Fitting a small helical binder to a protoglobin domain

A phenylalanine on the target offers its aromatic ring to a helix and a loop of the binder at once. It belongs to a protoglobin domain-containing protein from Gammaproteobacteria, and it lies in a largely helical site that mixes hydrophobic side chains with charged ones.

Here is the target: MHSTMKTLLEQMRITEMEIDGRKRLLEFDNQDVAALLQCRTHVENRLDDIVETFYGIQTSNPDIASLIGDADTLERLENAQRRYIMDLFAGVYDLEYTNNRLRIGLVHKRIGVEPKFYLSAVYLLHSLLVKNITDAMGTSAERDRALLALDELIYFDVTLVFETYI

And here is the starting minibinder, 71 residues long: SSSESFRDFLRRLGRIARQIDNPDVWVAIMFLLPALLMMAASDDDDDDDDGGFTEEQFERILDILEEAANQ

Predicted starting complex, target first:
């Protein structure tokens, strides 16, 4: 078990200045925050469909359906996904948000999920969000701005998760 | 067979996961599922790291999750 890695990551403090510097590199600013907040209700209204589609894809395999098909396991997975998705649109991308993403990365590294698998899963989730935001907002300037902001935030998340691998 | 080994892994994962109450671990399990589906869909199963998980990697995943469940 690699529990000391989680402790070391928390001891390797990331300051607000470091968070701000990383956001500047990704061009993530208050206009992006506003664009994500503008999506929030649209995503929330479609959240059940997004979650159902994600797990519908996974459970198309009978063995995975057997793994996660019991009500308690499925509920925990869906709640984790709902929380993960809604945090993307909550408009708060501070030290606490950053620490949460670092902890997610630490757990992935500890359990041996290779970066290619993490990125593939992020791609699937991103694809579902793009589809559902497009369905809600149409192919509009508002959607384009929201999708750009989402891309920037997802790369911010990915850079934090990759900190744990290096 | 590798199909039997994969199903055994999934059954053991399910038993361990029910004991986990750490939300961060549940997010990691959520992100693991597409990789498991990709492996289940492959007819060209590699026994090493080229395209999927080895049996040794499966055992490592289970050991780490079991330790997390006991905390």
């Amino acid at each position: 078990m690699h529990s000391t890695m989680k402790t070391l990551l928390e001891q390797m403090r990331i300051t607000e200045m470091e968070i701000d510097g990383r956001k500047r590199l990704l061009e993530f600013d208050n206009q992006d925050v506003a664009a994500l907040l503008q999506c929030r209700t649209h995503v929330e209204n479609r959240l059940d469909d997004i979650v159902e589609t994600f797990y519908g894809i996974q459970t198309s395999n009978p063995d995975i359906a057997s793994l996660i098909g019991d009500a308690d396991t499925l509920e925990r997975l869906e709640n984790a996904q709902r929380r993960y998705i809604m945090d993307l649109f909550a408009g708060v991308y501070d030290l606490e948000y950053t620490n949460n993403r670092l902890r997610i990365g630490l757990v992935h590294k500890r359990i041996g999920v290779e970066p290619k698998f993490y990125l593939s899963a992020v791609y699937l989730l991103h694809s579902l969000l793009v589809k559902n935001i497009t369905d809600a907002m149409g192919t509009s300037a508002e959607r384009d701005r929201a999708l750009l902001a989402l891309d920037e935030l997802i790369y911010f998340d990915v850079t934090l998760v990759f900190e744990t691998y290096i | 067979s590798s199909s039997e080994s994969f199903r055994d892994f999934l059954r053991r994962l399910g038993r361990i996961a029910r004991q986990i109450d750490n939300p961060d671990v549940w997010v990691a399990i959520m992100f693991l599922l597409p990789a498991l589906l990709m492996m289940a869909a492959s007819d060209d199963d590699d026994d090493d790291d080229d395209g999927g998980f080895t049996e040794e990697q499966f055992e490592r995943i289970l050991d780490i999750l079991e330790e997390a469940a006991n905390q």

That phenylalanine is target F117. The binder's second helix supplies most of the interface, while its first helix meets target D63 and L67, and its third meets target I111. All structures and binding outcomes here are computational estimates, and none has been measured. Each step mutates the best binder so far, which we call the incumbent.

1. Carrying R to E at position 18, the binder is predicted to bind worse than the incumbent, which stays. In the first helix, R18 forms a salt bridge with target D70, whereas the glutamate cannot be placed reliably. Reversing the charge probably trades attraction for repulsion.

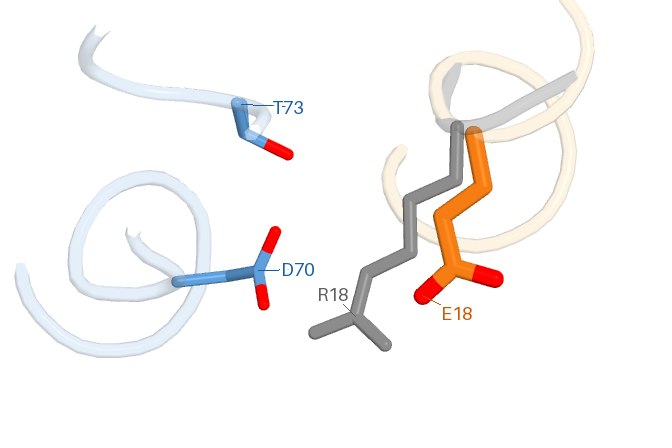
R to E at position 18, with the old side chain gray, the new one orange, and target D70 and T73 blue. Throughout, dashed lines are the polar contacts of just the one model drawn; only those that persist from model to model count as bonds in the text.

2. The variant with A to I at position 68 looks like a far better binder in the prediction, and becomes the incumbent. This third-helix alanine has no steady partner, but isoleucine reaches target R110, and binder E67 gains a salt bridge to the same arginine. The larger side chain plausibly extends the interface.

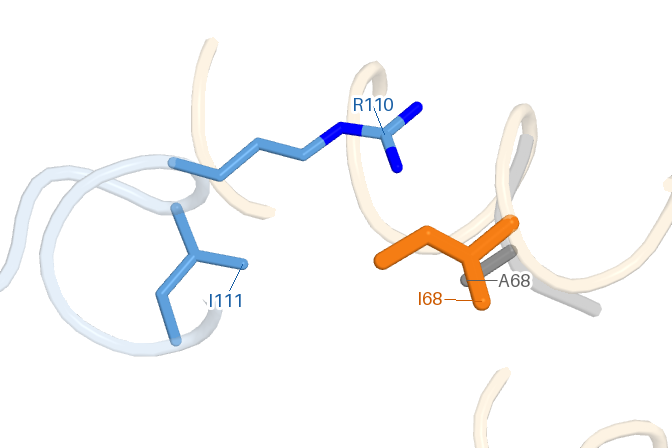
A to I at position 68, beside target R110 and I111.

3. When I to M at position 61 is modeled, the complex is stabilized, so we keep the mutation. Both side chains rest against target I111 from the third helix. Elsewhere, binder F53 picks up target V113, while binder L37 loses target I64. Flexible methionine may fit more comfortably, though the contacts don't settle that.

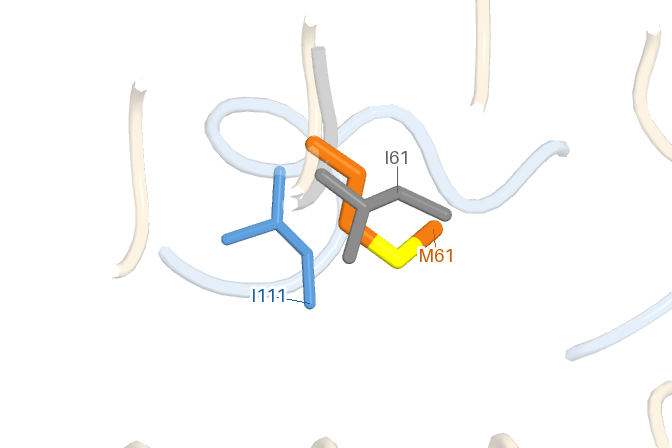
I to M at position 61, beside target I111.

4. With W to L at position 26, the modeled binder appears to hold the target less tightly, and tryptophan stays. From the second helix, W26 covers target T73, R76 and L77. Leucine exchanges T73 for target A80, and binder R18 loses its hydrogen bond to T73. New backbone hydrogen bonds to target R76 apparently cannot replace the broad ring.

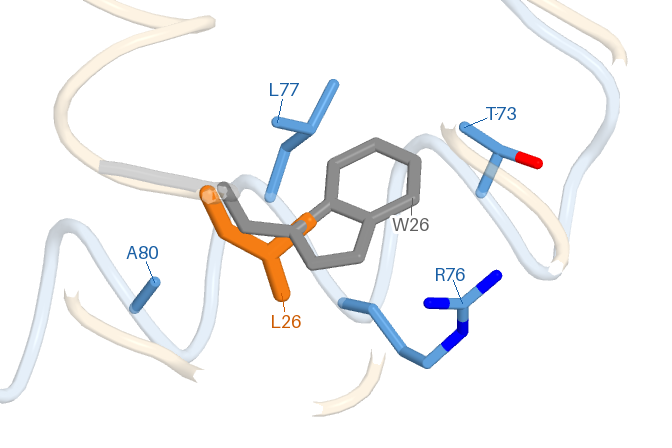
W to L at position 26, among target T73, R76, L77 and A80.

5. Compared with the incumbent, the binder carrying V to L at position 25 and A to D at position 28 shows a large loss of predicted affinity. Both second-helix mutations are dropped. Leucine loses valine's faint contact with target V107. Alanine sits against target V107 and H108, while aspartate gives up H108 and pairs with target R103. Partly burying a charge may be costly, but neither mutation is tested alone.

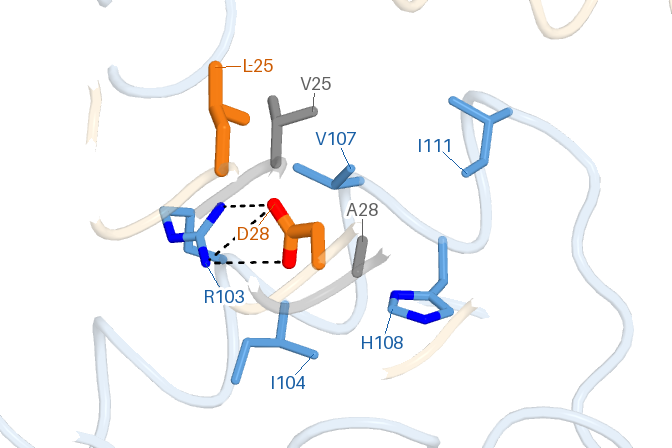
V to L at position 25 and A to D at position 28, near target R103, V107 and H108.

6. Following M to I at position 38, the target is expected to be bound about as well as before, so the incumbent stands. This second-helix methionine only grazes target F117, and isoleucine finds no lasting contact. There seems little here to lose.

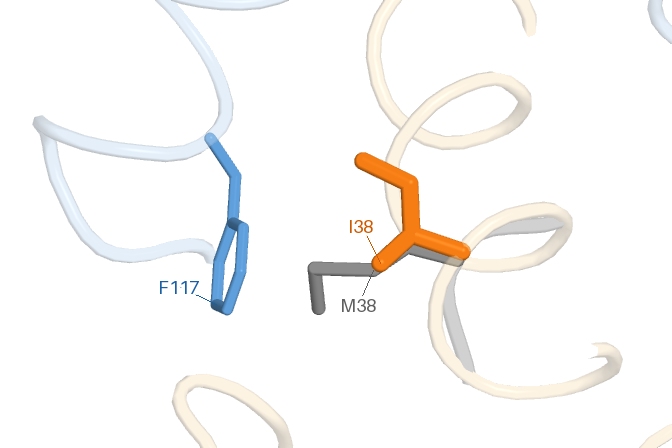
M to I at position 38, near target F117.

7. Carrying A to I at position 35 and L to R at position 37, the binder is predicted to bind better, and both second-helix mutations go forward. Isoleucine, like alanine, lies against target F117. Arginine keeps leucine's contacts with target I57 and N61, adds target Q58 and I64, and hydrogen-bonds to Q58. Meanwhile binder R7 and R18 lose their salt bridges, though R18 gains target T73 and the backbone of target I68. Fuller packing may explain the gain, but we cannot divide the credit.

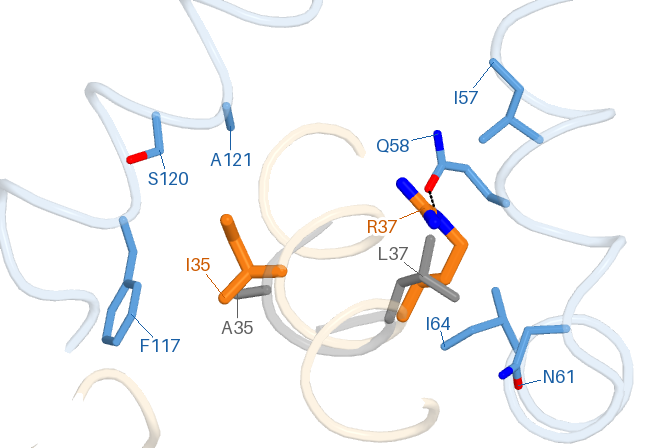
A to I at position 35 and L to R at position 37, with target I57, Q58, N61, I64 and F117.

8. The variant with A to D at position 41 and Q to E at position 71 looks neither better nor worse in the prediction, and is set aside. In the second helix, aspartate turns a glancing contact with target N61 into a hydrogen bond. The previously unengaged terminal residue now pairs with target R110. These polar contacts may only repay the cost of displacing water.

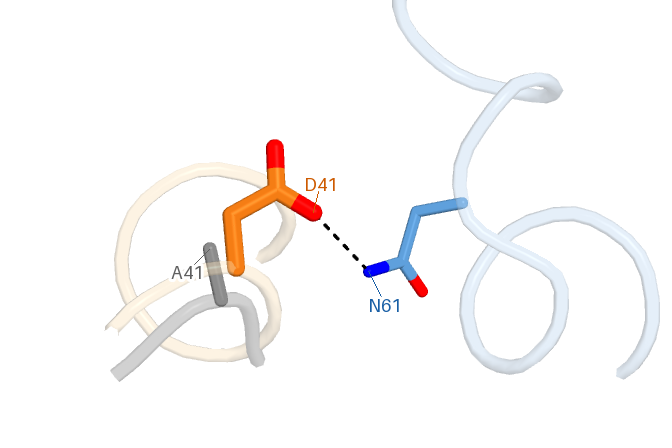
A to D at position 41, beside target N61.

9. When I to E at position 20 and A to S at position 40 are modeled, the complex is destabilized, and neither is kept. In the second helix, serine hydrogen-bonds to target N61 and D63, which alanine hardly reaches. However, loop position 20 loses its backbone hydrogen bond to target R76, and binder D21 loses its salt bridge there. Loosening that loop may outweigh the new bonds.

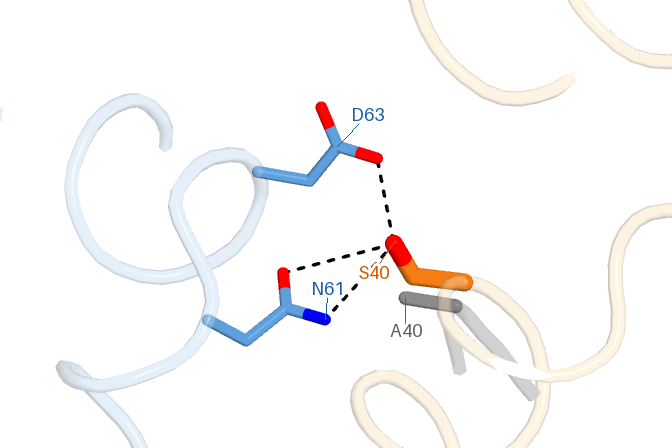
A to S at position 40, beside target N61 and D63.

10. With D to E at position 48, the modeled binder appears to hold on about as tightly, leaving the incumbent in place. Neither acid makes steady contact from this loop. Binder E67 and I68 regain target R110, but those contacts come and go between models.

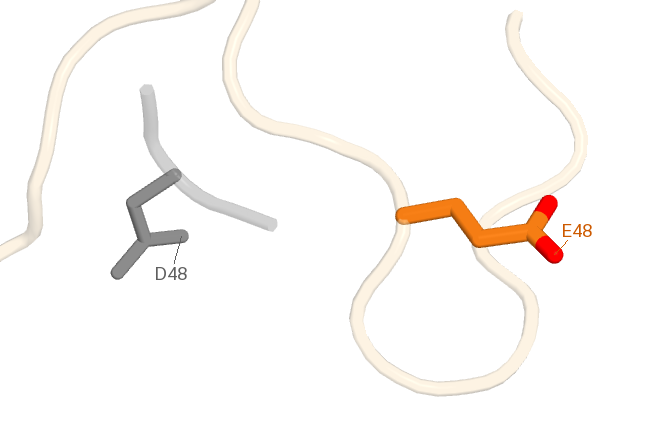
D to E at position 48, with the old binder laid onto the new pose and no target residue close enough to draw.

11. Against the incumbent, the binder carrying R to N at position 37 and F to I at position 53 shows a loss of predicted affinity, and is discarded. The shorter asparagine touches target I64 and hydrogen-bonds to the backbone of target I57, but gives up target Q58 and N61. In the loop, isoleucine keeps target F117 and loses target V113. Reduced reach at either position could be responsible.

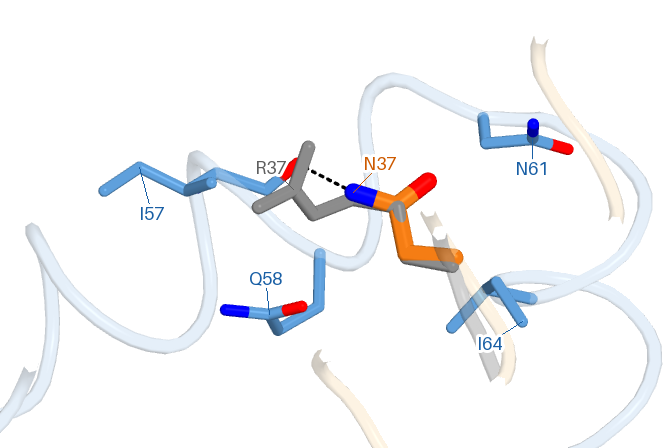
R to N at position 37, among target I57, Q58, N61 and I64.

12. Following G to L at position 52, the target is expected to be bound about equally well, so glycine stays. Leucine settles against target F117, which the loop glycine merely brushes, while binder D24 loses its hydrogen bond to target N100. The extra packing brings no evident net benefit.

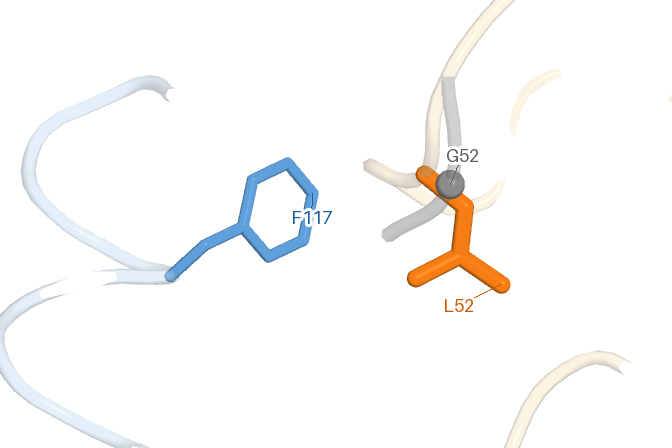
G to L at position 52, beside target F117.

13. Carrying R to D at position 18 and R to Y at position 37, the binder is predicted to bind far worse, and both arginines stay. Aspartate loses the hydrogen bonds to the backbone of target L67 and I68, and puts a negative charge near target D70. Tyrosine loses target I64 and the hydrogen bond to target Q58. Repulsion and lost bonds probably both contribute.

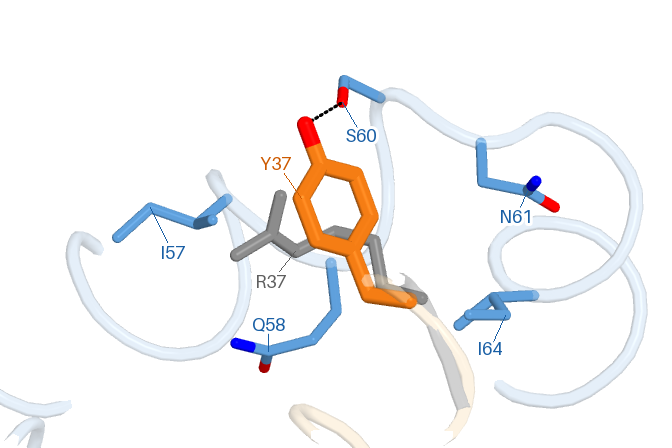
R to Y at position 37, among target I57, Q58, N61 and I64.

14. The variant with G to A at position 52 and L to I at position 65 looks like a far worse binder in the prediction, and is rejected. Alanine loses glycine's faint touch on target F117, while position 65, in the third helix, still meets target I111. Binder R18 and I20 each lose a hydrogen bond. Isoleucine's branching may suit the helix poorly, but the local contacts don't explain so large a drop.

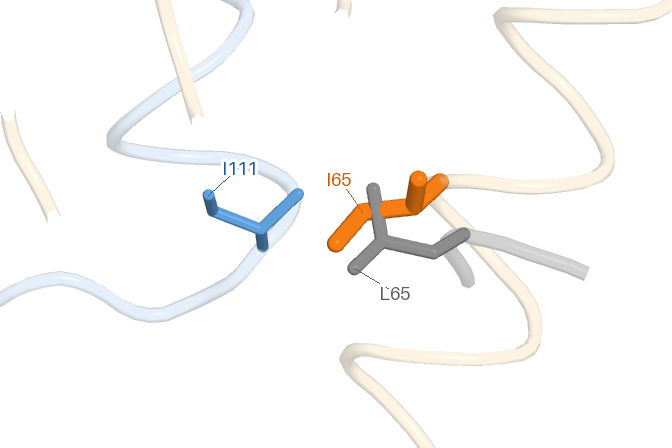
L to I at position 65, beside target I111.

15. When V to W at position 27 is modeled, the complex is strongly destabilized, so valine stays. From the second helix, valine contacts target I104, and tryptophan adds target A80, Y84 and N100. Yet binder I20 and D21 lose their bonds to target R76, as binder D24 does to N100. The bulky ring seems to push its neighbors out of position.

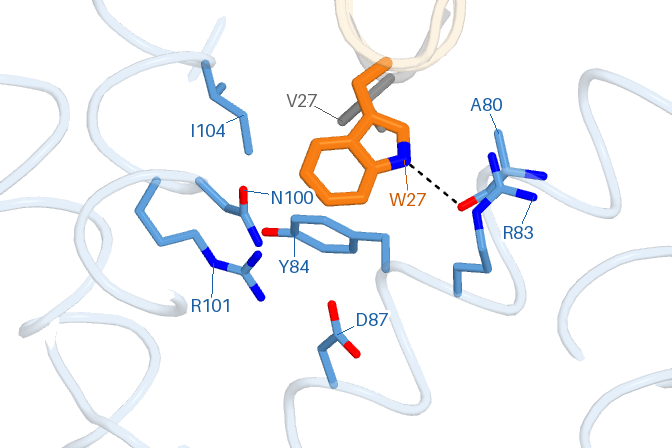
V to W at position 27, among target A80, Y84, N100 and I104.

16. With R to Y at position 18 and R to Y at position 37, the modeled binder appears to hold the target far less tightly, and the incumbent remains. Binder Y18 leans on target D72 but loses the bonds to the backbone of target L67 and I68. Binder Y37 again lacks the hydrogen bond to target Q58. No acid is introduced here, which suggests that losing the arginines' contacts is costly even without repulsion.

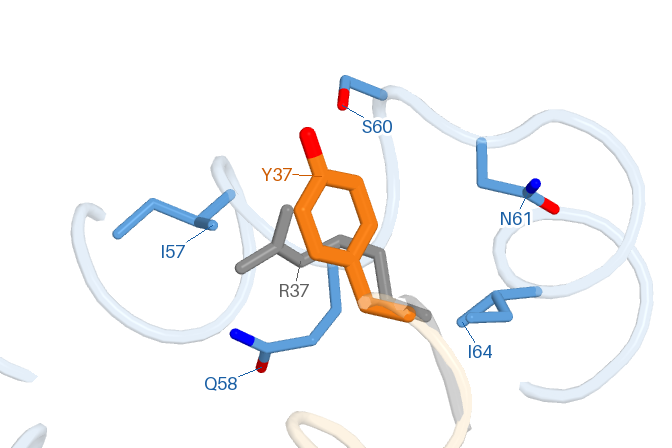
R to Y at position 37, with target I57, Q58, S60, N61 and I64.

The best design overall is the incumbent from step 7, which is predicted to bind far better than the start. It carries A to I at position 35, L to R at position 37, I to M at position 61 and A to I at position 68.

Here is its sequence: SSSESFRDFLRRLGRIARQIDNPDVWVAIMFLLPILRMMAASDDDDDDDDGGFTEEQFERMLDILEEIANQ

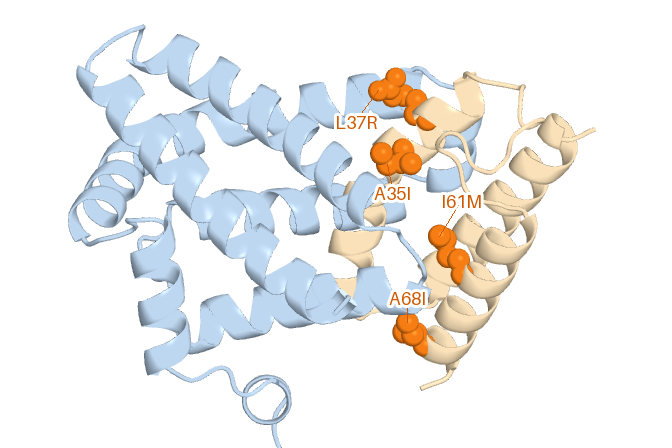
The whole final complex, with the target pale blue, the binder pale orange, and side chains that differ from the start as orange spheres.

So what does this target want? The predictions favor a hydrophobic second helix, with binder M30, F31, L33 and P34 at the center of the interface, although no step tests those four. Around them, they favor a broad aromatic at binder position 26 and a compact side chain at 27, and probably a small neutral one at 28. Binder I35 and R37 are favored as a pair, one packing against target F117 and the other hydrogen-bonding to target Q58.

On the flanks, the predictions favor hydrophobic M61 and I68 on the binder's third helix, near target I111 and R110. They also favor arginine at binder position 18, with the following loop holding target R76. They argue against acids near target D70, great bulk at position 27, and new contacts that come at the expense of established hydrogen bonds.